# Shaping a minibinder for spider Dscam2

The target is Down syndrome cell adhesion molecule-like protein Dscam2 from Entelegynae spiders, and the sequence shown may be a single domain of it.

Target: MLLRGPKFTLEPPPKVQFSNSSGTAIPCAADGRPTPVITWMKNEGQVIQDILGLRHVRHDGSLVFSPFSPDEYRADIHAATYRCIATNSVGAIASRDINVRASK

Starting binder, 77 residues: ESKLKRFFRENPADAKEVVYRILQEFIDRDQFEELVKEYKKIGSFEEFLEYLKKKYGIFKEDYEEYIEILKNFFELQ

The predicted pose of the binder on its target:
Amino acid sequence: MLLRGPKFTLEPPPKVQFSNSSGTAIPCAADGRPTPVITWMKNEGQVIQDILGLRHVRHDGSLVFSPFSPDEYRADIHAATYRCIATNSVGAIASRDINVRASK
Amino acid sequence: ESKLKRFFRENPADAKEVVYRILQEFIDRDQFEELVKEYKKIGSFEEFLEYLKKKYGIFKEDYEEYIEILKNFFELQ
């Protein structure tokens, strides 16, 4: 009934570093009315798609980087800037830039 | 225009992904891509909602919270 635009309750940090052996998960959450939908964007222009075995968005809104062997390293995935987007019927907001860097 | 509609108009790939995340409990990515193609053949948002029900068994209570998002997405297609 009452509507309220998104507000981050868990905004990702500006830098995330992880090893290829462990992977990582970057949480993002927002509240609002209706409950915001979480999506992720790479750089300025591209909403990310899941890449099997490397990167996916989990149902809880987290961006997940799977463990990978060094020959699976991709700079366009593992050394890129990401942003979390929270959207509901009132509007959309973006997180700070998140510089992600995986070690090979 | 609302902030949501402006965001969707300026970011059509983001709009599409938001709608997928709403529907992902009911359809997979391939089915979603087919649904987006089928929208062009459906003349109204009301007919689209009937299509969701008939084709995929997605009923109003499944998306009611997000009806405005769905509406704004399809008005811009």
């Amino acid at each position: 009934m009452l509507l309220r635009g998104p507000k981050f309750t868990l905004e990702p940090p500006p830098k995330v570093q992880f090893s290829n052996s462990s992977g990582t998960a970057i949480p993002c959450a927002a509240d609002g009315r209706p409950t915001p939908v979480i999506t992720w964007m790479k750089n300025e222009g591209q909403v990310i798609q899941d890449i099997l075995g490397l990167r996916h968005v989990r149902h809880d809104g987290s961006l997940v980087f799977s463990p990978f062997s060094p020959d699976e390293y991709r700079a366009d995935i593992h050394a890129a800037t990401y942003r979390c987007i929270a959207t509901n019927s009132v509007g959309a907001i973006a997180s700070r830039d998140i510089n992600v860097r995986a070690s090979k | 225009e609302s902030k949501l509609k402006r965001f969707f108009r300026e970011n059509p790939a983001d709009a599409k992904e938001v709608v997928y995340r709403i529907l992902q409990e009911f359809i997979d990515r391939d089915q979603f891509e087919e649904l987006v193609k089928e929208y062009k053949k459906i003349g109204s948002f009301e007919e689209f909602l009937e299509y969701l029900k008939k084709k995929y068994g997605i009923f109003k209570e499944d998306y009611e919270e997000y009806i405005e998002i769905l509406k704004n997405f399809f008005e811009l297609q």

The site on the target combines strand residues, including Val37, Thr39, Val47, Val57, Thr87, Asn88 and Ala92, with loop residues such as Pro34, Thr35, His59 and Ser89.

Every structure and every change in binding here comes from computation, not measurement. Each candidate makes one swap in the binder and is compared with the working design, the best version so far.

## 1. p.Glu25Thr

Is p.Glu25Thr a help, a hindrance or neither? A hindrance, by prediction. In a binder loop, Glu25 hydrogen-bonds to the target's His59. With the shorter, branched threonine, the binder cannot be placed reliably, so the cause remains uncertain. Glu25 stays.

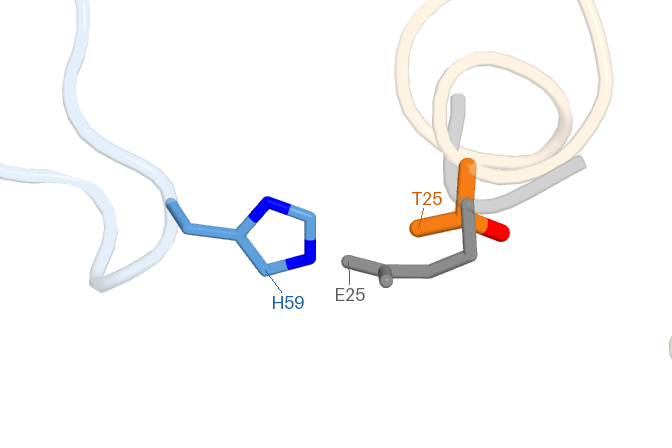
The p.Glu25Thr swap beside target His59, with the old side chain gray, the new one orange and the target's residues blue. Only one of the repeated predictions is pictured each time, with dashes for its possible hydrogen bonds; the text counts only contacts that most of the models share.

## 2. p.Asp28Ser

What should we expect from p.Asp28Ser? Expect much weaker binding. The binder's loop residue Asp28 has no consistent target contact, yet serine leaves the binding arrangement uncertain. Contacts do not explain this, though aspartate may support the loop's shape. Asp28 is retained.

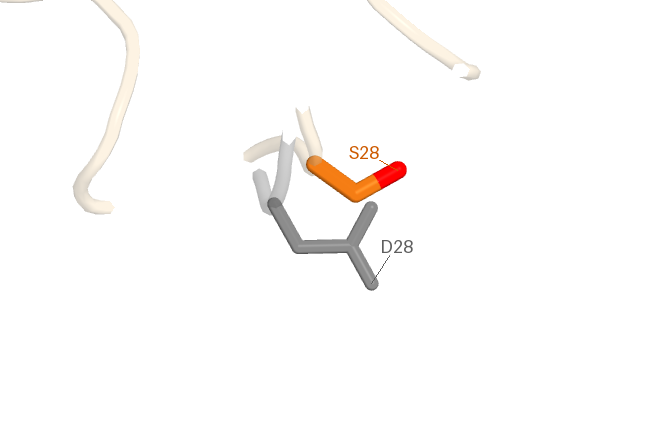
The p.Asp28Ser swap, with no target residue near enough to draw.

## 3. p.Ile69Leu

Does predicted binding drop with p.Ile69Leu? No, it climbs sharply. In binder helix 5, both side chains rest against the target's Asn88, while binder Phe8 loses its contact with target Thr87. That hardly explains the gain, but leucine branches farther from the backbone and may suit the helix better. This becomes the working design.

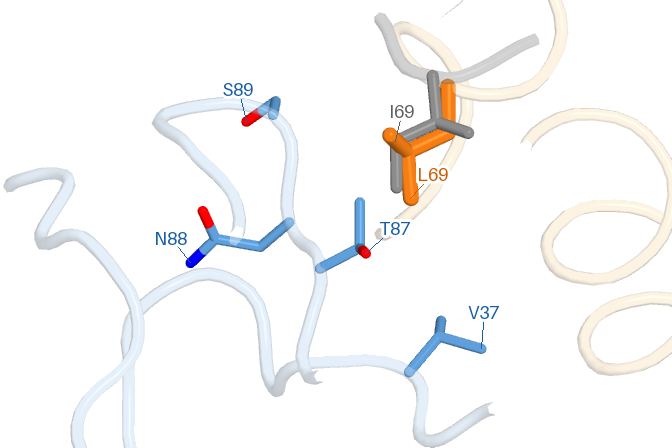
The p.Ile69Leu swap with target Val37, Thr87, Asn88 and Ser89.

## 4. p.Arg21Ala

Does p.Arg21Ala make a better binder than the working design? No, a far poorer one is predicted. From binder helix 2, Arg21 lies against the target's Val37 and Val57 and forms a salt bridge with its Asp50. Alanine lacks both reach and charge, which may be why no dependable complex emerges. Arg21 stays.

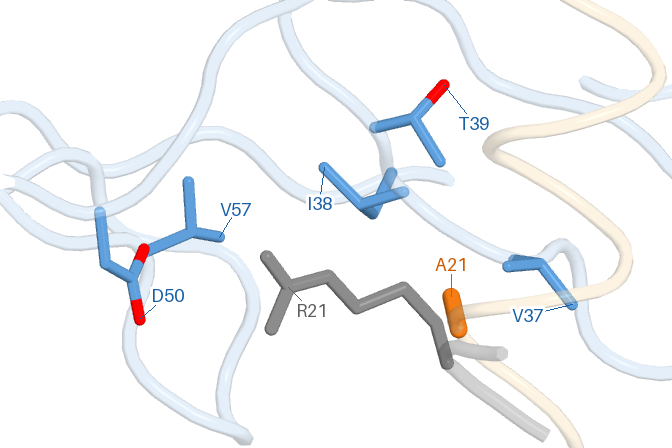
The p.Arg21Ala swap with target Val37, Asp50 and Val57.

## 5. p.Glu25Ser

Would p.Glu25Ser help or hurt? It is predicted to hurt. Serine in this binder loop loses glutamate's hydrogen bond to target His59 and finds no lasting replacement. Binder Arg21 also trades its contacts with target Asp50 and Val57 for hydrogen bonds to the target backbone at Ile38 and Arg58, a rearrangement that may contribute. The swap is dropped.

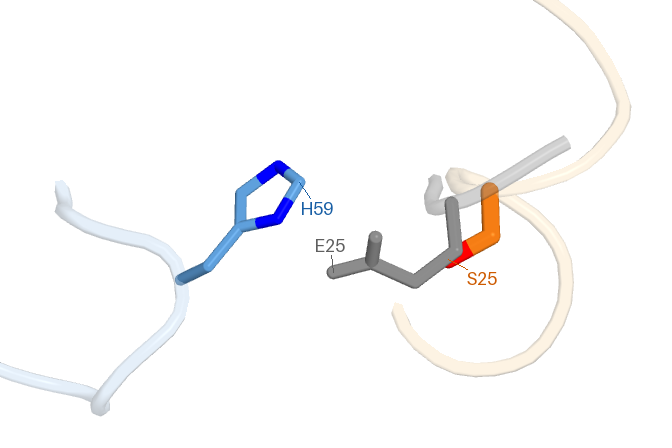
The p.Glu25Ser swap beside target His59.

## 6. p.Glu68Gln

Should p.Glu68Gln be a priority? No, computed binding falls steeply. Glu68, in binder helix 5, sits against target Ser89. Glutamine only grazes that serine, which binder Leu69 now contacts. Since the old and new side chains are similar in size, the lost charge may matter, although no salt bridge is seen. Glu68 remains.

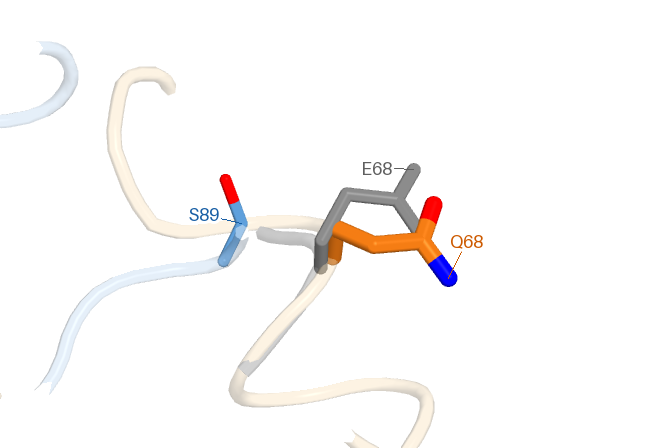
The p.Glu68Gln swap beside target Ser89.

## 7. p.Arg21Gln

What is the verdict on p.Arg21Gln? A major hindrance to predicted binding. Arginine's contacts from helix 2 to target Val37, Val57 and Asp50 give way to an uncertain placement. Glutamine can hydrogen-bond but is shorter and neutral, suggesting that polarity alone is insufficient. The binder keeps Arg21.

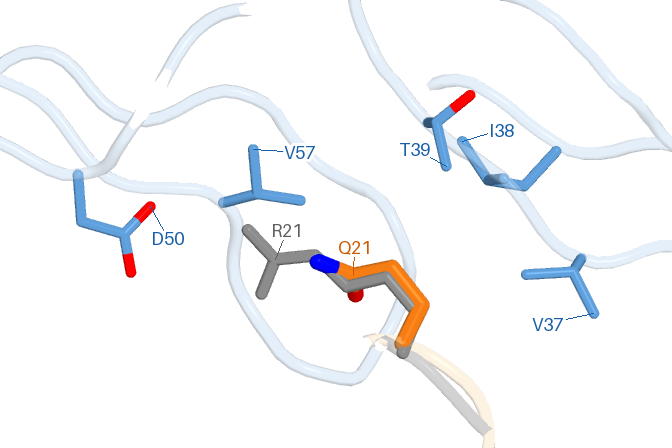
The p.Arg21Gln variant laid onto the earlier pose, with target Val37, Asp50 and Val57.

## 8. p.Ala13Pro

What would you expect of p.Ala13Pro? Expect far weaker binding. Ala13, in binder helix 2, touches target Val47, whereas proline only brushes target Met41, Ile85, Thr87 and Ala92 as the binder shifts.

The binder's Leu4 and Glu17 lose target Ser89 and Val47, respectively. Its Phe7 moves from target Ala92 to Arg83, and its Phe8 meets target Ile85 and Ala92. Proline's rigid ring may alter how the helix sits. The swap is set aside.

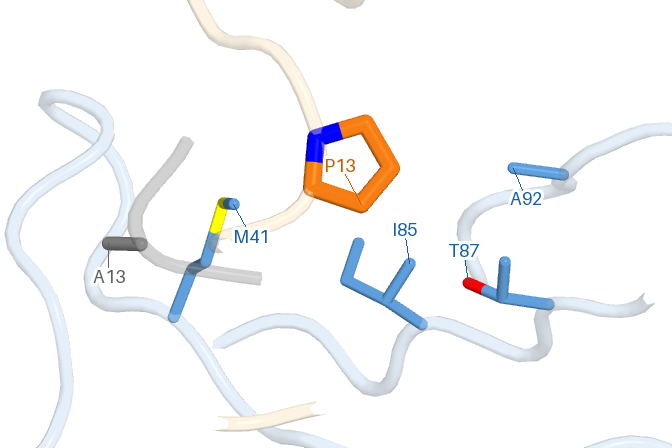
The p.Ala13Pro swap with the old binder laid onto the new pose, near target Met41, Ile85, Thr87 and Ala92.

## 9. p.Arg21Phe

Does modelled binding drop with p.Arg21Phe? Yes, a long way, and the binder has no trustworthy placement. Phenylalanine offers helix 2 a hydrophobic surface for the target's Val37 and Val57, but lacks arginine's flexibility and cannot pair with target Asp50. Bulk alone seems inadequate, and arginine stays.

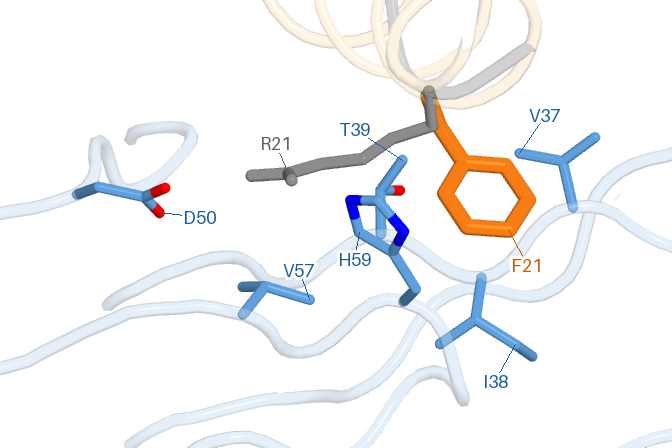
The p.Arg21Phe variant laid onto the earlier pose, with target Val37, Asp50, Val57 and His59.

## 10. p.Gln24Asn

Is the p.Gln24Asn candidate better than the working design? No, they are predicted to be on par. Gln24, in binder helix 2, leans on target His59 and hydrogen-bonds to it, while the shorter asparagine scarcely reaches it. Binder Arg21 gains a hydrogen bond to the backbone of target Val57, perhaps compensating. Gln24 is kept.

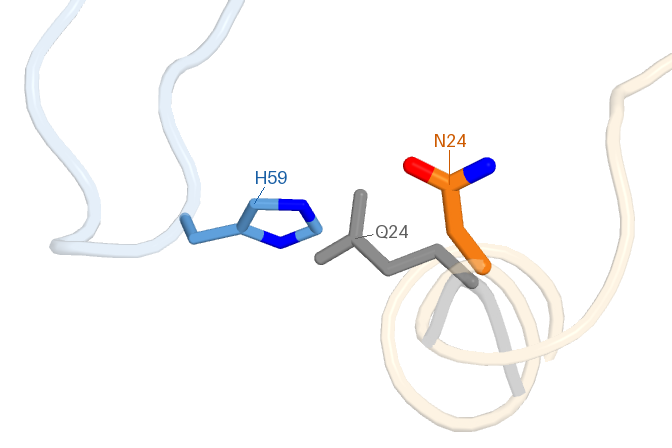
The p.Gln24Asn swap beside target His59.

## 11. p.Leu4Tyr

Would p.Leu4Tyr help or hurt the interaction? Hurt, and badly, according to the prediction. Leu4, in binder helix 1, nestles against target Ser89. With tyrosine the complex is poorly defined, possibly because the large ring fits awkwardly beside that target loop. Leucine stays.

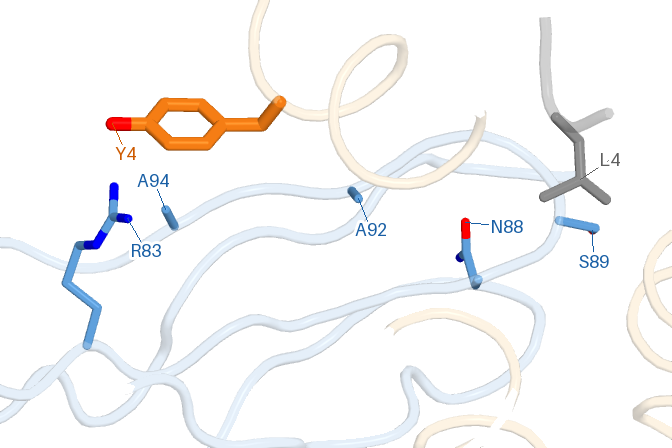
The p.Leu4Tyr variant laid onto the earlier pose, with target Asn88, Ser89 and Ala92.

## 12. p.Phe59Lys

Does p.Phe59Lys deserve priority? Yes, predicted binding rises. Neither side chain at this binder loop position keeps contact with the target, so the interface gives no explanation. Lysine may suit a solvent-facing loop better, or improve the binder's charge balance. The swap joins p.Ile69Leu in the working design.

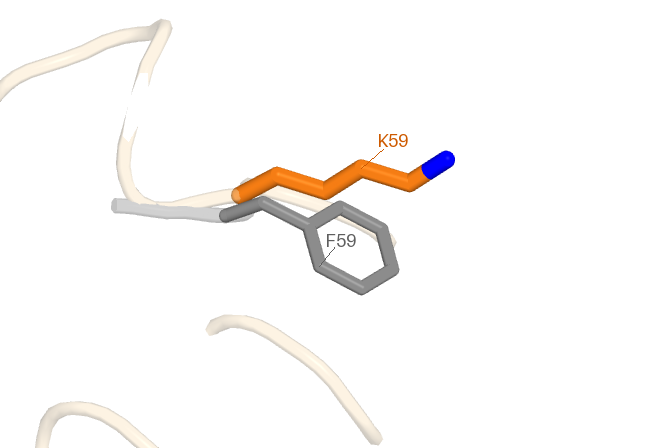
The p.Phe59Lys swap, with no target residue close enough to show.

## 13. p.Glu65Tyr

Is p.Glu65Tyr a help or a hindrance? A large predicted hindrance. From a binder loop, Glu65 rests on target Pro34 and hydrogen-bonds to both the backbone and side chain of target Thr35. Tyrosine touches the target's Pro34 and Met1 but loses those bonds, and binder Arg21 loses its salt bridge to target Asp50.

Binder Phe8, Ala13 and Leu69 gain contacts with target Thr87, Val47 and Ser89, respectively, but this packing apparently cannot replace the polar interactions. Glu65 stays.

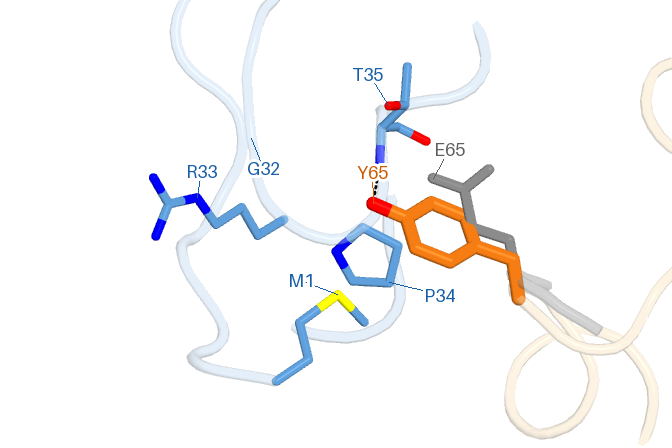
The p.Glu65Tyr swap with target Met1, Pro34 and Thr35.

## 14. p.Asp14Ile

What should we expect if p.Asp14Ile is applied? Expect stronger binding. In binder helix 2, aspartate lies against target Met41, whereas isoleucine settles on target Val47. Binder Ala13 also gains contact with that valine, and binder Gln24 gains a hydrogen bond to target His59. A hydrophobic side chain plausibly suits this nonpolar patch better than a charge does. The working design takes the swap.

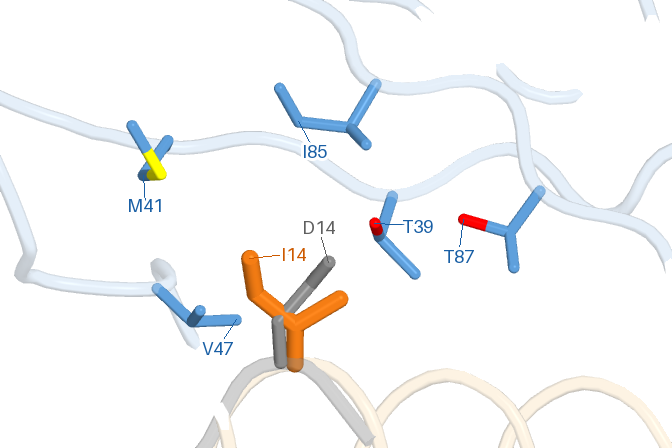
The p.Asp14Ile swap with target Thr39, Met41 and Val47.

## 15. p.Leu4Glu

Does computed binding drop with p.Leu4Glu? Yes, it drops. Glutamate in helix 1 keeps leucine's contact with target Ser89 and adds target Gly91. Binder Phe7, Phe8 and Glu65 also gain packing against target Ile85, Thr87 and Thr35, respectively. Those additions do not explain the decline, though partly burying a charge may be costly. Leu4 remains.

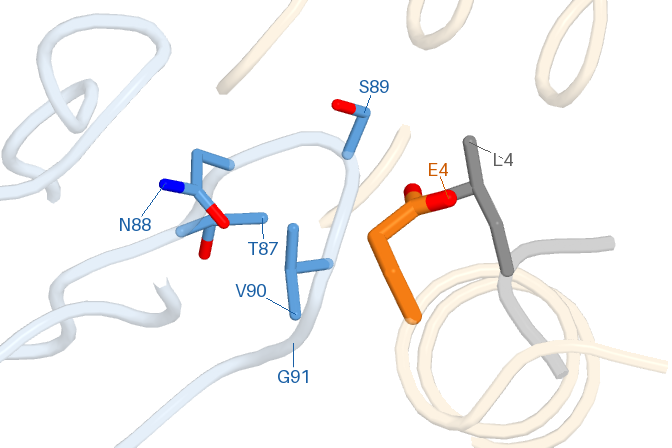
The p.Leu4Glu swap with target Ser89, Val90 and Gly91.

## 16. p.Glu17Lys

Is the p.Glu17Lys candidate the better binder? No, it is predicted to be poorer. Lysine in helix 2 preserves glutamate's packing against target Thr39 and Val47, adding hydrogen bonds to the target's Gln49 and Ile48 backbone.

However, binder Arg21 leaves target Val57 to bond with the target backbone at Ile38 and His59, and binder Gln24 loses its hydrogen bond to that histidine. A positive charge one turn from Arg21 may push it aside. Glu17 is retained.

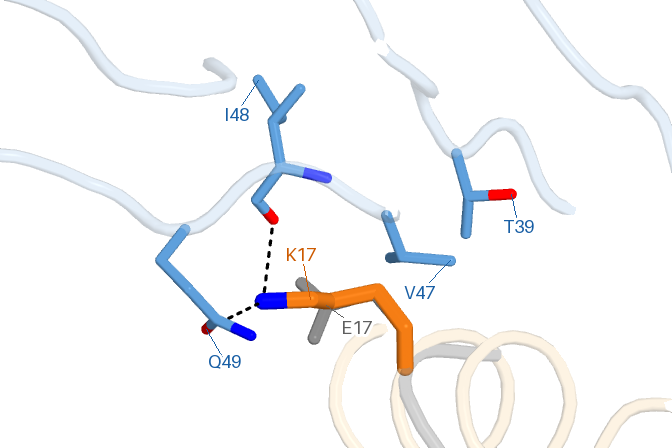
The p.Glu17Lys swap with target Thr39, Val47, Ile48 and Gln49.

## 17. p.Glu25Gly

Would p.Glu25Gly help or hurt? Neither, really, in the prediction. The binder loop loses its hydrogen bond to target His59, while binder Ile14 picks up target Met41. That bond therefore seems dispensable, and its loss alone cannot explain the serine and threonine results. Glycine's backbone freedom may compensate in a way they cannot. The working design is unchanged.

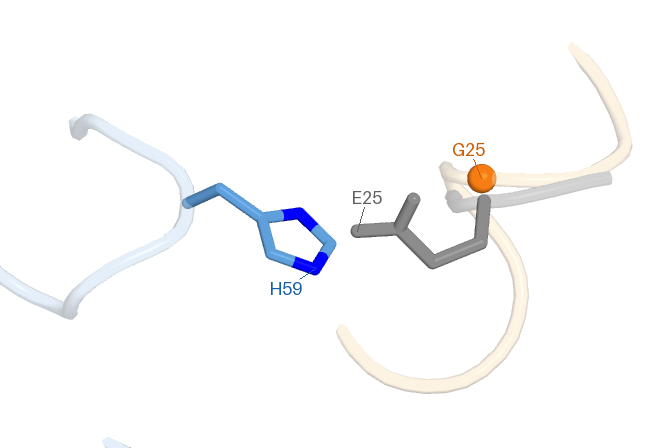
The p.Glu25Gly swap beside target His59.

## 18. p.Phe7Tyr

Should p.Phe7Tyr be prioritized? There is no particular reason to, as predicted binding is about the same. Both rings, from binder helix 1, lie against target Ala92, and the added hydroxyl appears to contribute little. Phe7 stays.

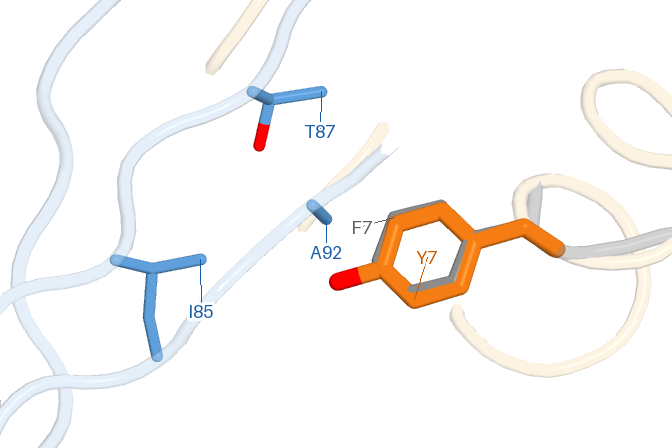
The p.Phe7Tyr swap with target Ile85, Thr87 and Ala92.

## What does this target want from a binder?

The best design of the series is p.Asp14Ile/p.Phe59Lys/p.Ile69Leu, which has a confidently modelled interface and is predicted to bind far better than the start.

Final binder: ESKLKRFFRENPAIAKEVVYRILQEFIDRDQFEELVKEYKKIGSFEEFLEYLKKKYGIKKEDYEEYIELLKNFFELQ

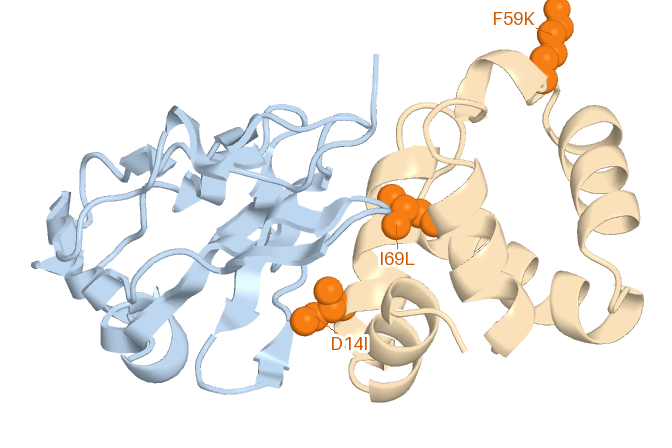
The whole final complex, with the target pale blue, the binder pale orange and the side chains changed by p.Asp14Ile/p.Phe59Lys/p.Ile69Leu as orange spheres.

The predictions favor a binder whose helix 2 covers the target's valine-rich strands. Its Ala13, hydrophobic Ile14 and acidic Glu17 gather at target Val47, while its Val18 and Ile22, never varied here, cover target Val37. Binder position 21 favors long, positive arginine, which spans target Val37 and Val57 and bonds to the latter's backbone.

Around this core, the predictions favor binder Glu65 hydrogen-bonding to target Thr35, alongside binder Tyr66. They also favor leucines at binder positions 4 and 69, against target Ser89 and Asn88 respectively, and accept either phenylalanine or tyrosine at position 7. The binder's Asp28, Lys59 and Glu68 are preferred even without steady contacts in the final complex. Its hydrogen bonds to target His59 look individually more negotiable.

In the binder, the predictions argue against proline at 13, lysine at 17, tyrosine or glutamate at 4, serine or threonine at 25, and tyrosine at 65. They also disfavor every tested loss of charge at 21, 28 and 68. Extra contacts alone do not ensure better predicted binding, especially when existing polar interactions are given up for them.